# Reading a nanobody interface with gluconokinase

The starting design is a 118-residue nanobody that sits against a mostly helical face of gluconokinase from Hyphomicrobiales. Nothing here is measured: structures and outcomes alike are computed predictions.

Target sequence: MRIIVMGVSGSGKSTVGEKLAQALGLTFLERDSLHPKASVDKMASGIPLQDVDRWPWLDLIGEHLAGAEQGVVISCSALKKSYRERLRKASNEPLMFIFLNGSFDVLHAHMKQRTGHFMPVAMLESQIATLESPMGEPLVFRADIADPICKIVADSLHWIKVAAETSN

Starting design: QVQLVETGGGLVQPGGSLKLSCAASGSISSFNAVGWYRQAPGKQRELVATMLRSGKTYSEDSVKGRFTISRDNAKNTVYLQMNSLKPEDTAVYYCNAAVLFGPYIEYWGQGTQVTVSS

Here is the predicted structure of the unmutated complex.
Amino acid sequence: MRIIVMGVSGSGKSTVGEKLAQALGLTFLERDSLHPKASVDKMASGIPLQDVDRWPWLDLIGEHLAGAEQGVVISCSALKKSYRERLRKASNEPLMFIFLNGSFDVLHAHMKQRTGHFMPVAMLESQIATLESPMGEPLVFRADIADPICKIVADSLHWIKVAAETSN
Amino acid sequence: QVQLVETGGGLVQPGGSLKLSCAASGSISSFNAVGWYRQAPGKQRELVATMLRSGKTYSEDSVKGRFTISRDNAKNTVYLQMNSLKPEDTAVYYCNAAVLFGPYIEYWGQGTQVTVSS
């Protein structure tokens, strides 16, 4: 069972992903915070990452998904359709996406509570502008981040179980 | 602890070639990725080329067709062949190696200067 928890910074990907992995008895890996130093420096200076900054890391995530025999939950922004398609091709099994969706105001408030002001407002706006909605793509569940974490986790778990049963 | 030591930098005329070497003190086959970054004065460090354990390679667009990353696992060495060098390639070049699954670990060399000038 391979699950990506996706969304922009401040959406709660790590918290939701950790709780889902615990409930499913799967390994949880946080990969949004595992960038090369050059990419970390770009983000710290307020410069958005480009596609070429992400291809090697996306392919490494995909290789890990293909090798995860016992299943895995990974937090990854996965903001573009081309990123998600690349991950799907690399996975040898169906890849489920939990899309944490929310407005700028909700996301901004979540970021202040969780991380302080490490990311400038312009970077949040850039991520939202970069986001290509995954709705209509295979195996995608949308959660509203305005809901309590326990509801997001419960609804996501239910969807995952239904999706796994219908993948015969 | 793994150490990375770059060699092969220097002064070269535009259109010339250099081959950079990065010797590792441990097995490079144990890394998920090895690669080369560069940093020009006053600029951000940028990816030049990287190679995954699988052998898949990536290059920054401005160096595609001119720079080639390779490795020799028996010698624990990563190479960067740089051809058709331009003044814009002037930078300190850094070797990098990373383990991404398990504890994230990243190793950097001290860098080697490449200067392209007439």

Numbering is sequential along each chain, without an antibody scheme. The binder's CDR2 loop lies along the target helix bearing P56, D59, L60 and E63. Its CDR3 loop reaches target L34, K37, W57, L60 and H64, while its framework touches target K37 and A38. Each trial edits the binder that is the running best, initially the starting design.

## 1. Y58Q

Binder Y58, in CDR2, rests on target W55, P56 and D59 and hydrogen-bonds to D59. The Y58Q variant's predicted binding is far weaker than that of the running best. No reliable pose emerges, but glutamine probably cannot replace the ring's broad contact with the helix.

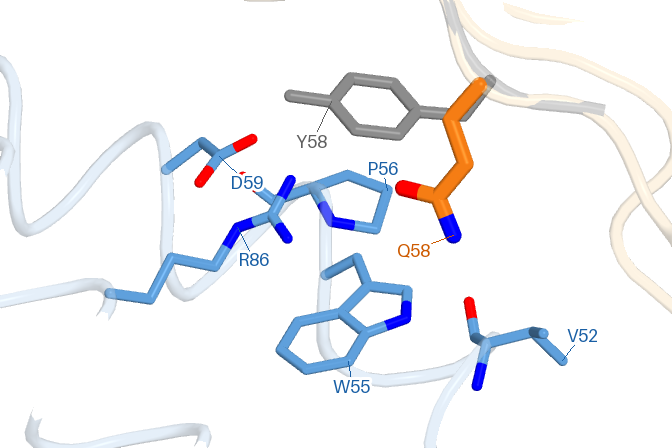
Y58Q laid onto the earlier pose near target W55, P56 and D59, with the old side chain gray, the new one orange and target residues blue. In every panel, a dashed line is a polar contact in that particular model; the text goes by what most predictions agree on, which may be fewer bonds.

## 2. Y104T

Binder Y104, in CDR3, leans on target L34. Y104T is predicted to be roughly neutral for binding and is not kept. Threonine only grazes target R31, suggesting that the ring's contact with L34 brings little net benefit.

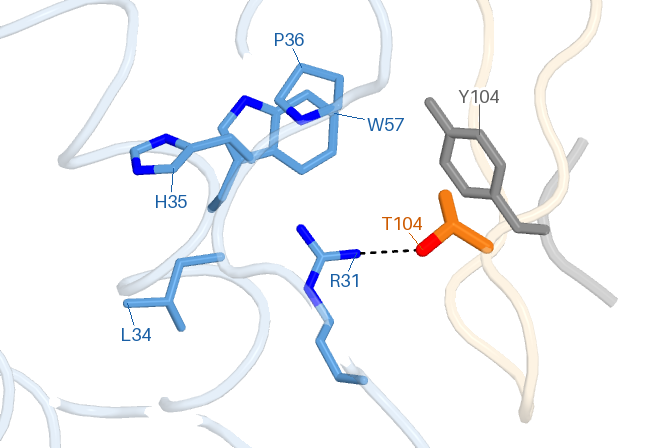
Y104T near target R31 and L34.

## 3. T50K

Binder T50, in CDR2, sits against target P56. Following T50K, the modelled complex shows severely impaired binding. The binder cannot be placed with confidence; a long, charged lysine probably does not fit where compact threonine meets the proline ring.

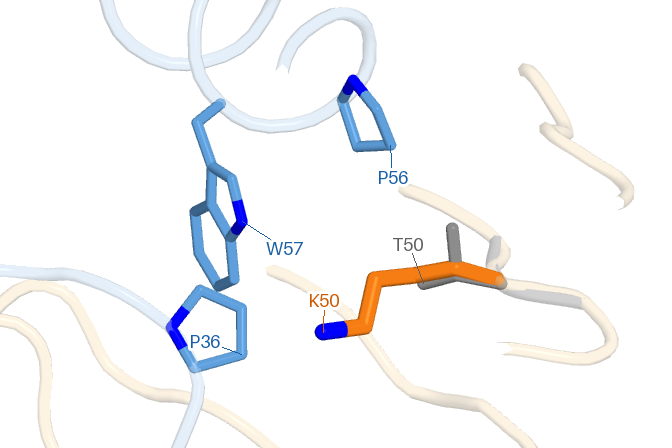
T50K laid onto the earlier pose near target P36, P56 and W57.

## 4. L100N

Binder L100, in CDR3, contacts target W57 and L60. With L100N installed, the design is expected to be a far inferior binder. It finds no dependable pose. Asparagine is close to leucine in size, so the likely problem is a polar amide facing a hydrophobic patch.

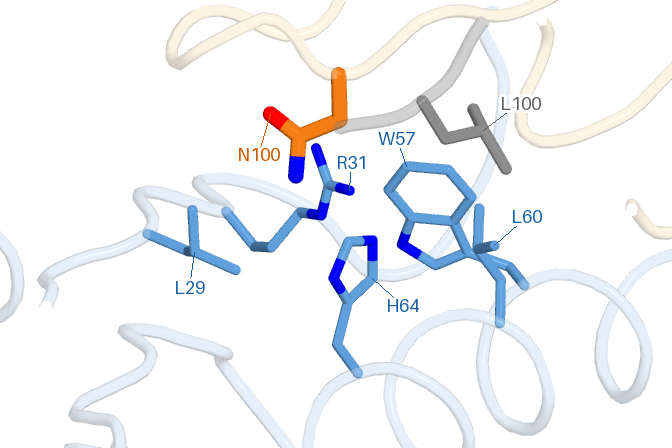
L100N near target W57 and L60.

## 5. Y104N

Binder Y104, still against target L34, now becomes a small amide. Predicted binding after Y104N improves, and this variant becomes the running best.

N104 makes no lasting target contact, but the pose shifts. Binder N32 now meets target L60, binder Q44 meets target D41, and binder L47 meets target V52, while binder E106 loses its hydrogen bond to the target K37 backbone. The gain plausibly comes from this reseating. Threonine also removes the ring, and the contacts do not explain why only asparagine helps.

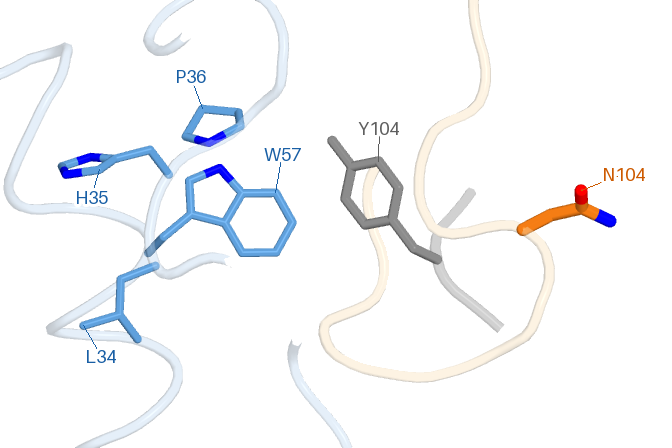
Y104N near target L34, H35 and P36.

## 6. L52Y

Binder L52, in CDR2, touches target L60. With L52Y, computed binding deteriorates sharply versus the running best. No trustworthy pose remains to inspect, but the larger, rigid ring may crowd the target helix.

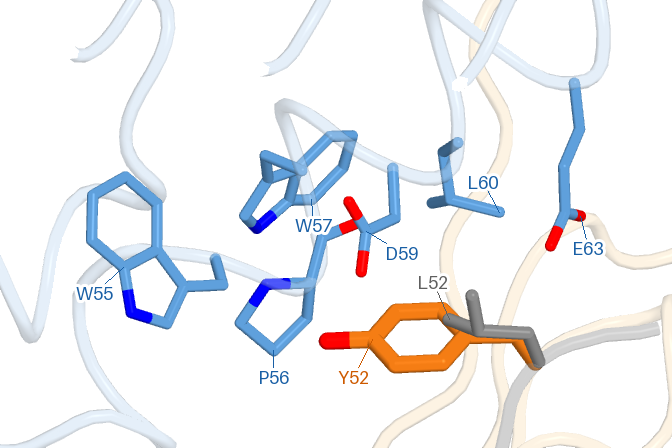
L52Y laid onto the earlier pose near target P56, D59 and L60.

## 7. N32W

Binder N32, in CDR1, lies against target L60. The N32W variant's modelled binding is much weaker than that of the running best.

Tryptophan reaches target L60 and H64. Binder L52 gains target E63 and binder L100 gains target L29, while binder Y58 leaves target V52. The bulky ring may push the interface out of its preferred fit: added contacts need not mean a better design.

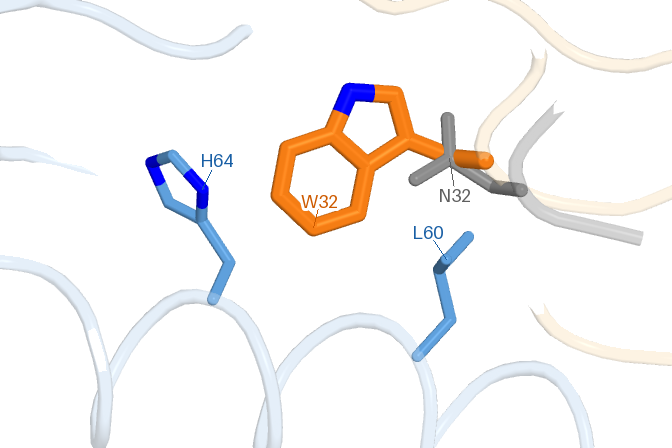
N32W beside target L60 and H64.

## 8. L52K

This edit puts a positive charge at binder L52, which contacts target L60. L52K is a large predicted loss for binding, with no well-defined pose. Although acidic target D59 and E63 are nearby, the lysine and tyrosine results together suggest that this site prefers a medium-sized nonpolar side chain.

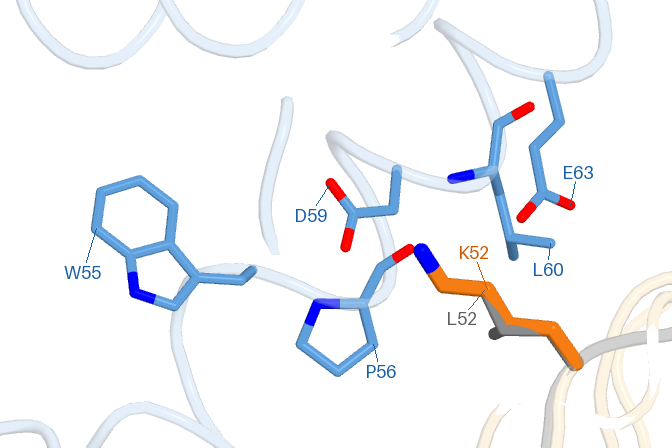
L52K laid onto the earlier pose near target D59, L60 and E63.

## 9. L100F

In the running best, binder L100 nestles against target L60, I61 and H64. Following L100F, the complex shows impaired binding in the prediction.

F100 touches target W57 and L60, and its backbone hydrogen-bonds to target R31. Binder F101 gains target L60, but binder Q44 loses target D41. The ring preserves hydrophobicity yet gives up target I61 and H64, so shape probably matters too.

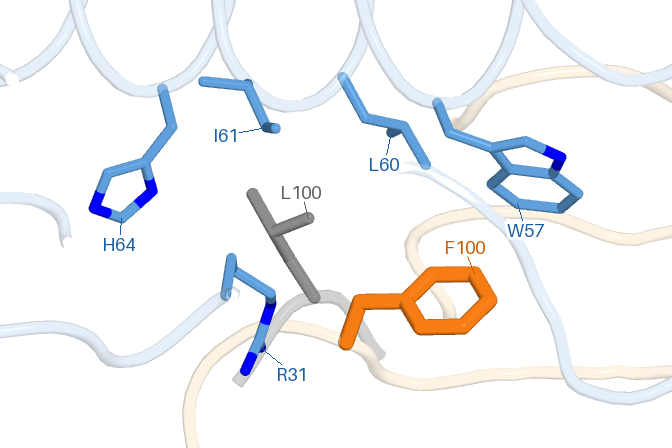
L100F among target R31, W57, L60, I61 and H64.

## 10. F101I

Binder F101, in CDR3, spans target strand residues L29, E30, R31 and I74, along with helix residue H64. With F101I installed, the design is predicted to be an inferior binder.

Isoleucine retains only target L29. Binder Q44 and Y58 lose target D41 and V52, respectively, and binder D61 loses its backbone hydrogen bond to target Q50. A smaller, branched side chain apparently cannot cover the same surface as the ring.

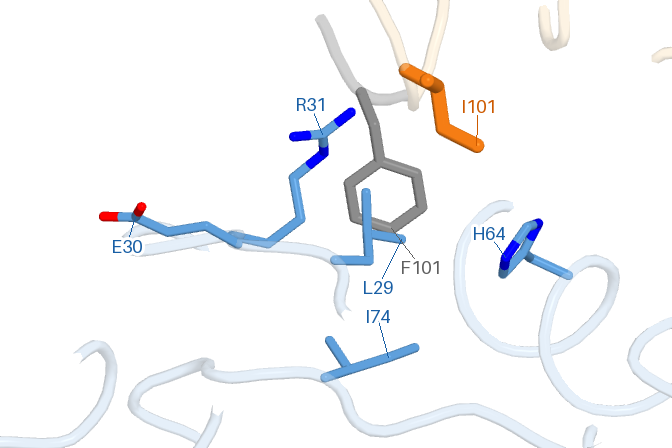
F101I among target L29, E30, R31, H64 and I74.

## 11. L100D

Binder L100, against target L60, I61 and H64, is exchanged for an acid. Computed binding after L100D deteriorates greatly, and no convincing pose appears. Burying a carboxylate means stripping away its water, a cost this largely nonpolar patch probably cannot repay.

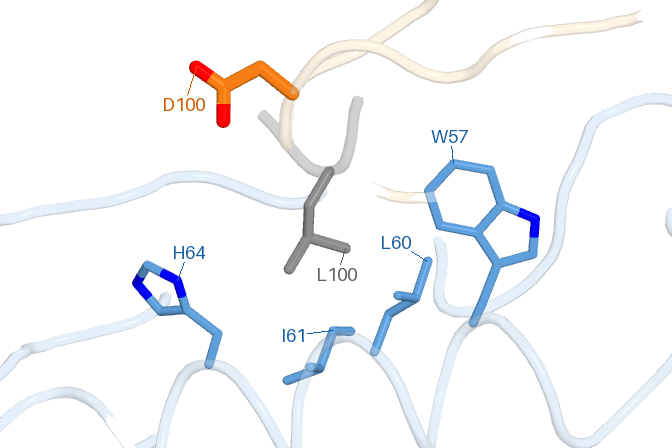
L100D laid onto the earlier pose near target L60, I61 and H64.

## 12. N32S

This edit shortens binder N32, which touches target L60. With N32S, predicted binding improves over the running best, so Y104N+N32S is carried forward.

Serine still touches target L60. Binder L100 leaves target H64 but gains both packing and a backbone hydrogen bond with target R31, which binder I105 now also contacts. A smaller residue may let CDR3 settle more closely, a reading consistent with the tryptophan result.

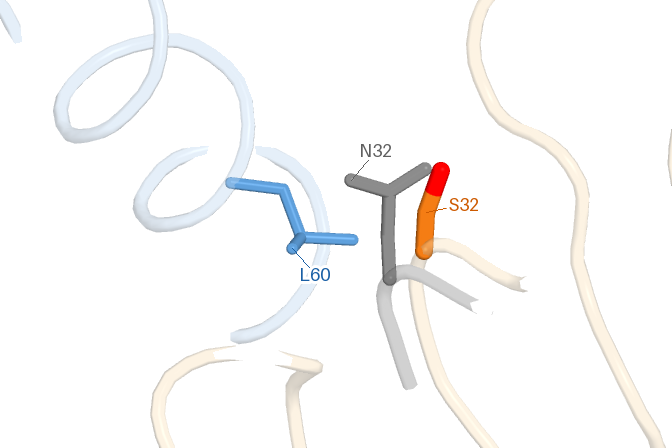
N32S beside target L60.

## 13. L100N

Binder L100 now contacts target R31, W57, L60 and I61, with its backbone hydrogen-bonded to R31. In this setting, the L100N variant's predicted binding is far weaker than that of the running best.

Asparagine holds no stable target contact. Binder L52 also loses target P56, and binder F101 loses target E30 and I74. Leucine thus appears to be a hydrophobic anchor that helps seat its neighbours.

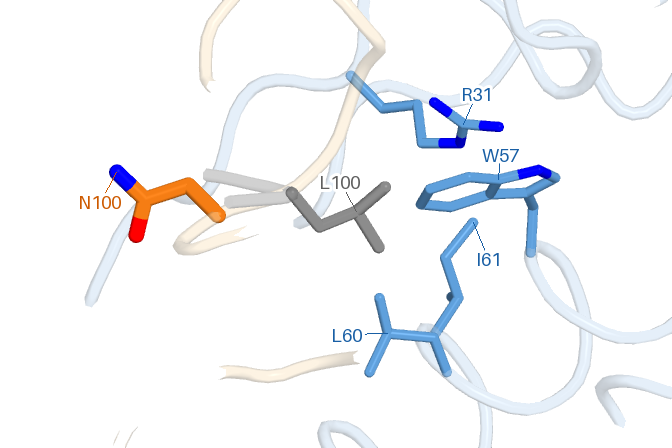
L100N among target R31, W57, L60 and I61.

## 14. S54N

Binder S54, in CDR2, hydrogen-bonds to target E63. S54N is a large loss for modelled binding.

Asparagine keeps that bond, and binder F101 gains target L60. However, binder A98 loses target W57, and binder L100 loses its packing against target R31 and I61. Making the same bond with a longer side chain may displace the binder enough to loosen CDR3.

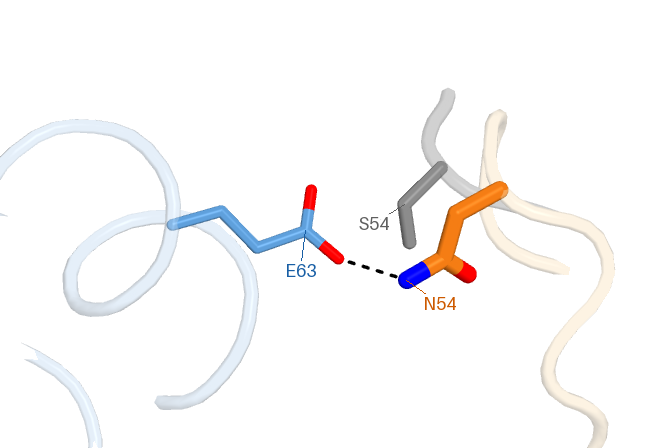
S54N beside target E63.

## 15. I105V

Binder I105, in CDR3, rests against target R31 and W57. Following I105V, the complex shows essentially unchanged predicted binding, and the running best keeps isoleucine. Valine, one carbon smaller, retains only target W57, suggesting that this position's contact with R31 is dispensable.

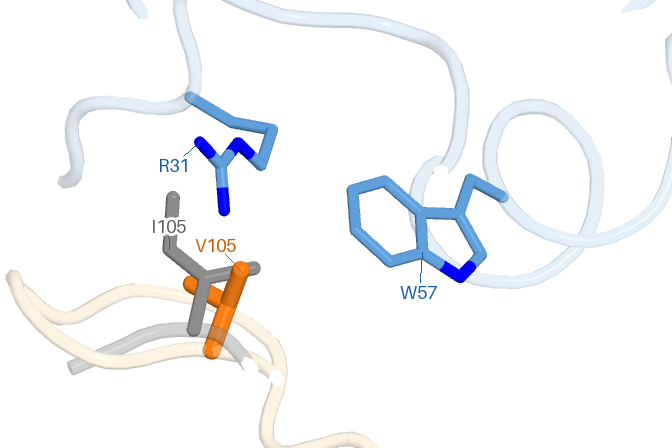
I105V beside target R31 and W57.

## 16. S54L

This edit replaces binder S54, the hydrogen-bond partner of target E63, with a nonpolar residue. With S54L installed, the design is expected to be a much poorer binder.

Leucine touches target E63 without the hydrogen bond, and binder L52 now touches it too. Binder I105 loses target R31 and W57, and binder E106 loses its bond to the target K37 backbone, which is present again in the running best. As with asparagine, extra bulk seems to disturb CDR3 from a distance.

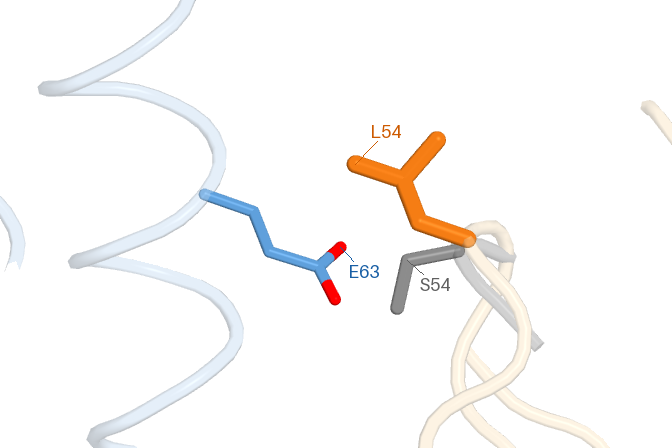
S54L beside target E63.

## 17. F101D

Binder F101 covers target L29, E30, R31, H64 and I74. Predicted binding after F101D deteriorates severely.

Aspartate keeps only target H64 and forms no salt bridge with target R31. Binder Q44, L52 and L100 gain target S45, E63 and H64, respectively. Meanwhile binder L52 loses target P56, binder Y58 loses target V52, and binder D61 loses its backbone bond to target Q50. Together with F101I, this suggests that the site needs a broad nonpolar ring.

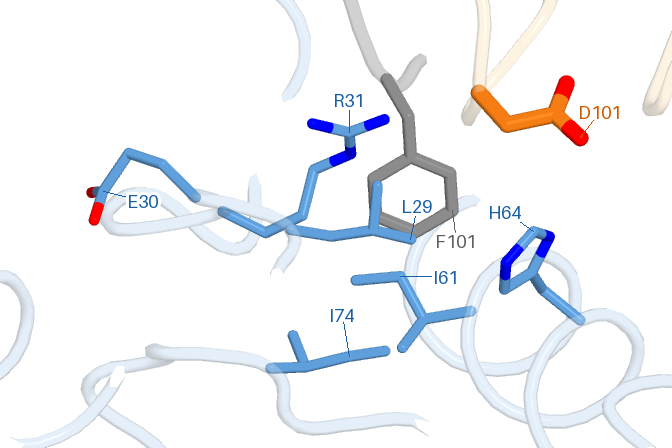
F101D among target L29, E30, R31, H64 and I74.

## What this target wants from a binder

The overall best design is Y104N+N32S, predicted to bind far better than the starting design.

Final design: QVQLVETGGGLVQPGGSLKLSCAASGSISSFSAVGWYRQAPGKQRELVATMLRSGKTYSEDSVKGRFTISRDNAKNTVYLQMNSLKPEDTAVYYCNAAVLFGPNIEYWGQGTQVTVSS

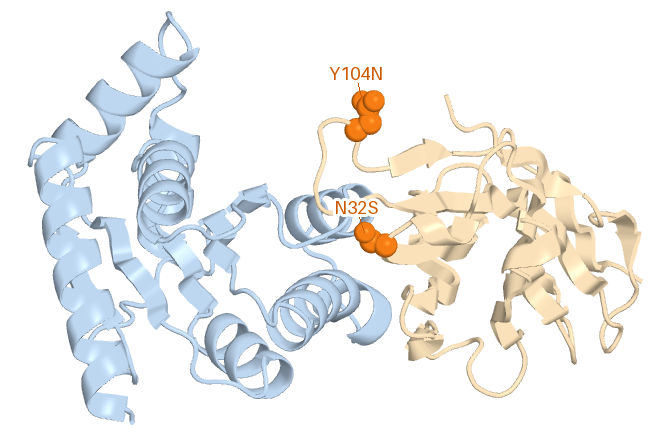
The whole final complex, with the target pale blue, the binder pale orange and the side chains changed by Y104N+N32S as orange spheres.

The predictions favor a hydrophobic centre in CDR3: leucine at binder position 100 against target R31, W57, L60 and I61, and phenylalanine at 101 bridging the target's strands and H64. In CDR2 they favor compact T50 on target P56, aliphatic L52 on target P56 and L60, small S54 hydrogen-bonded to target E63, and aromatic Y58 packed along the helix and bonded to target D59. Binder K56 also forms a salt bridge with target D59, though no trial tests its value.

Around this core, the predictions favor serine at binder position 32 and asparagine at 104, both apparently acting through how the binder sits, and they accept isoleucine or valine at 105. They disfavor extra bulk at binder positions 32, 52 and 54, lysine at 50 or 52, asparagine, aspartate or phenylalanine at 100, and loss of the ring at 58 or 101.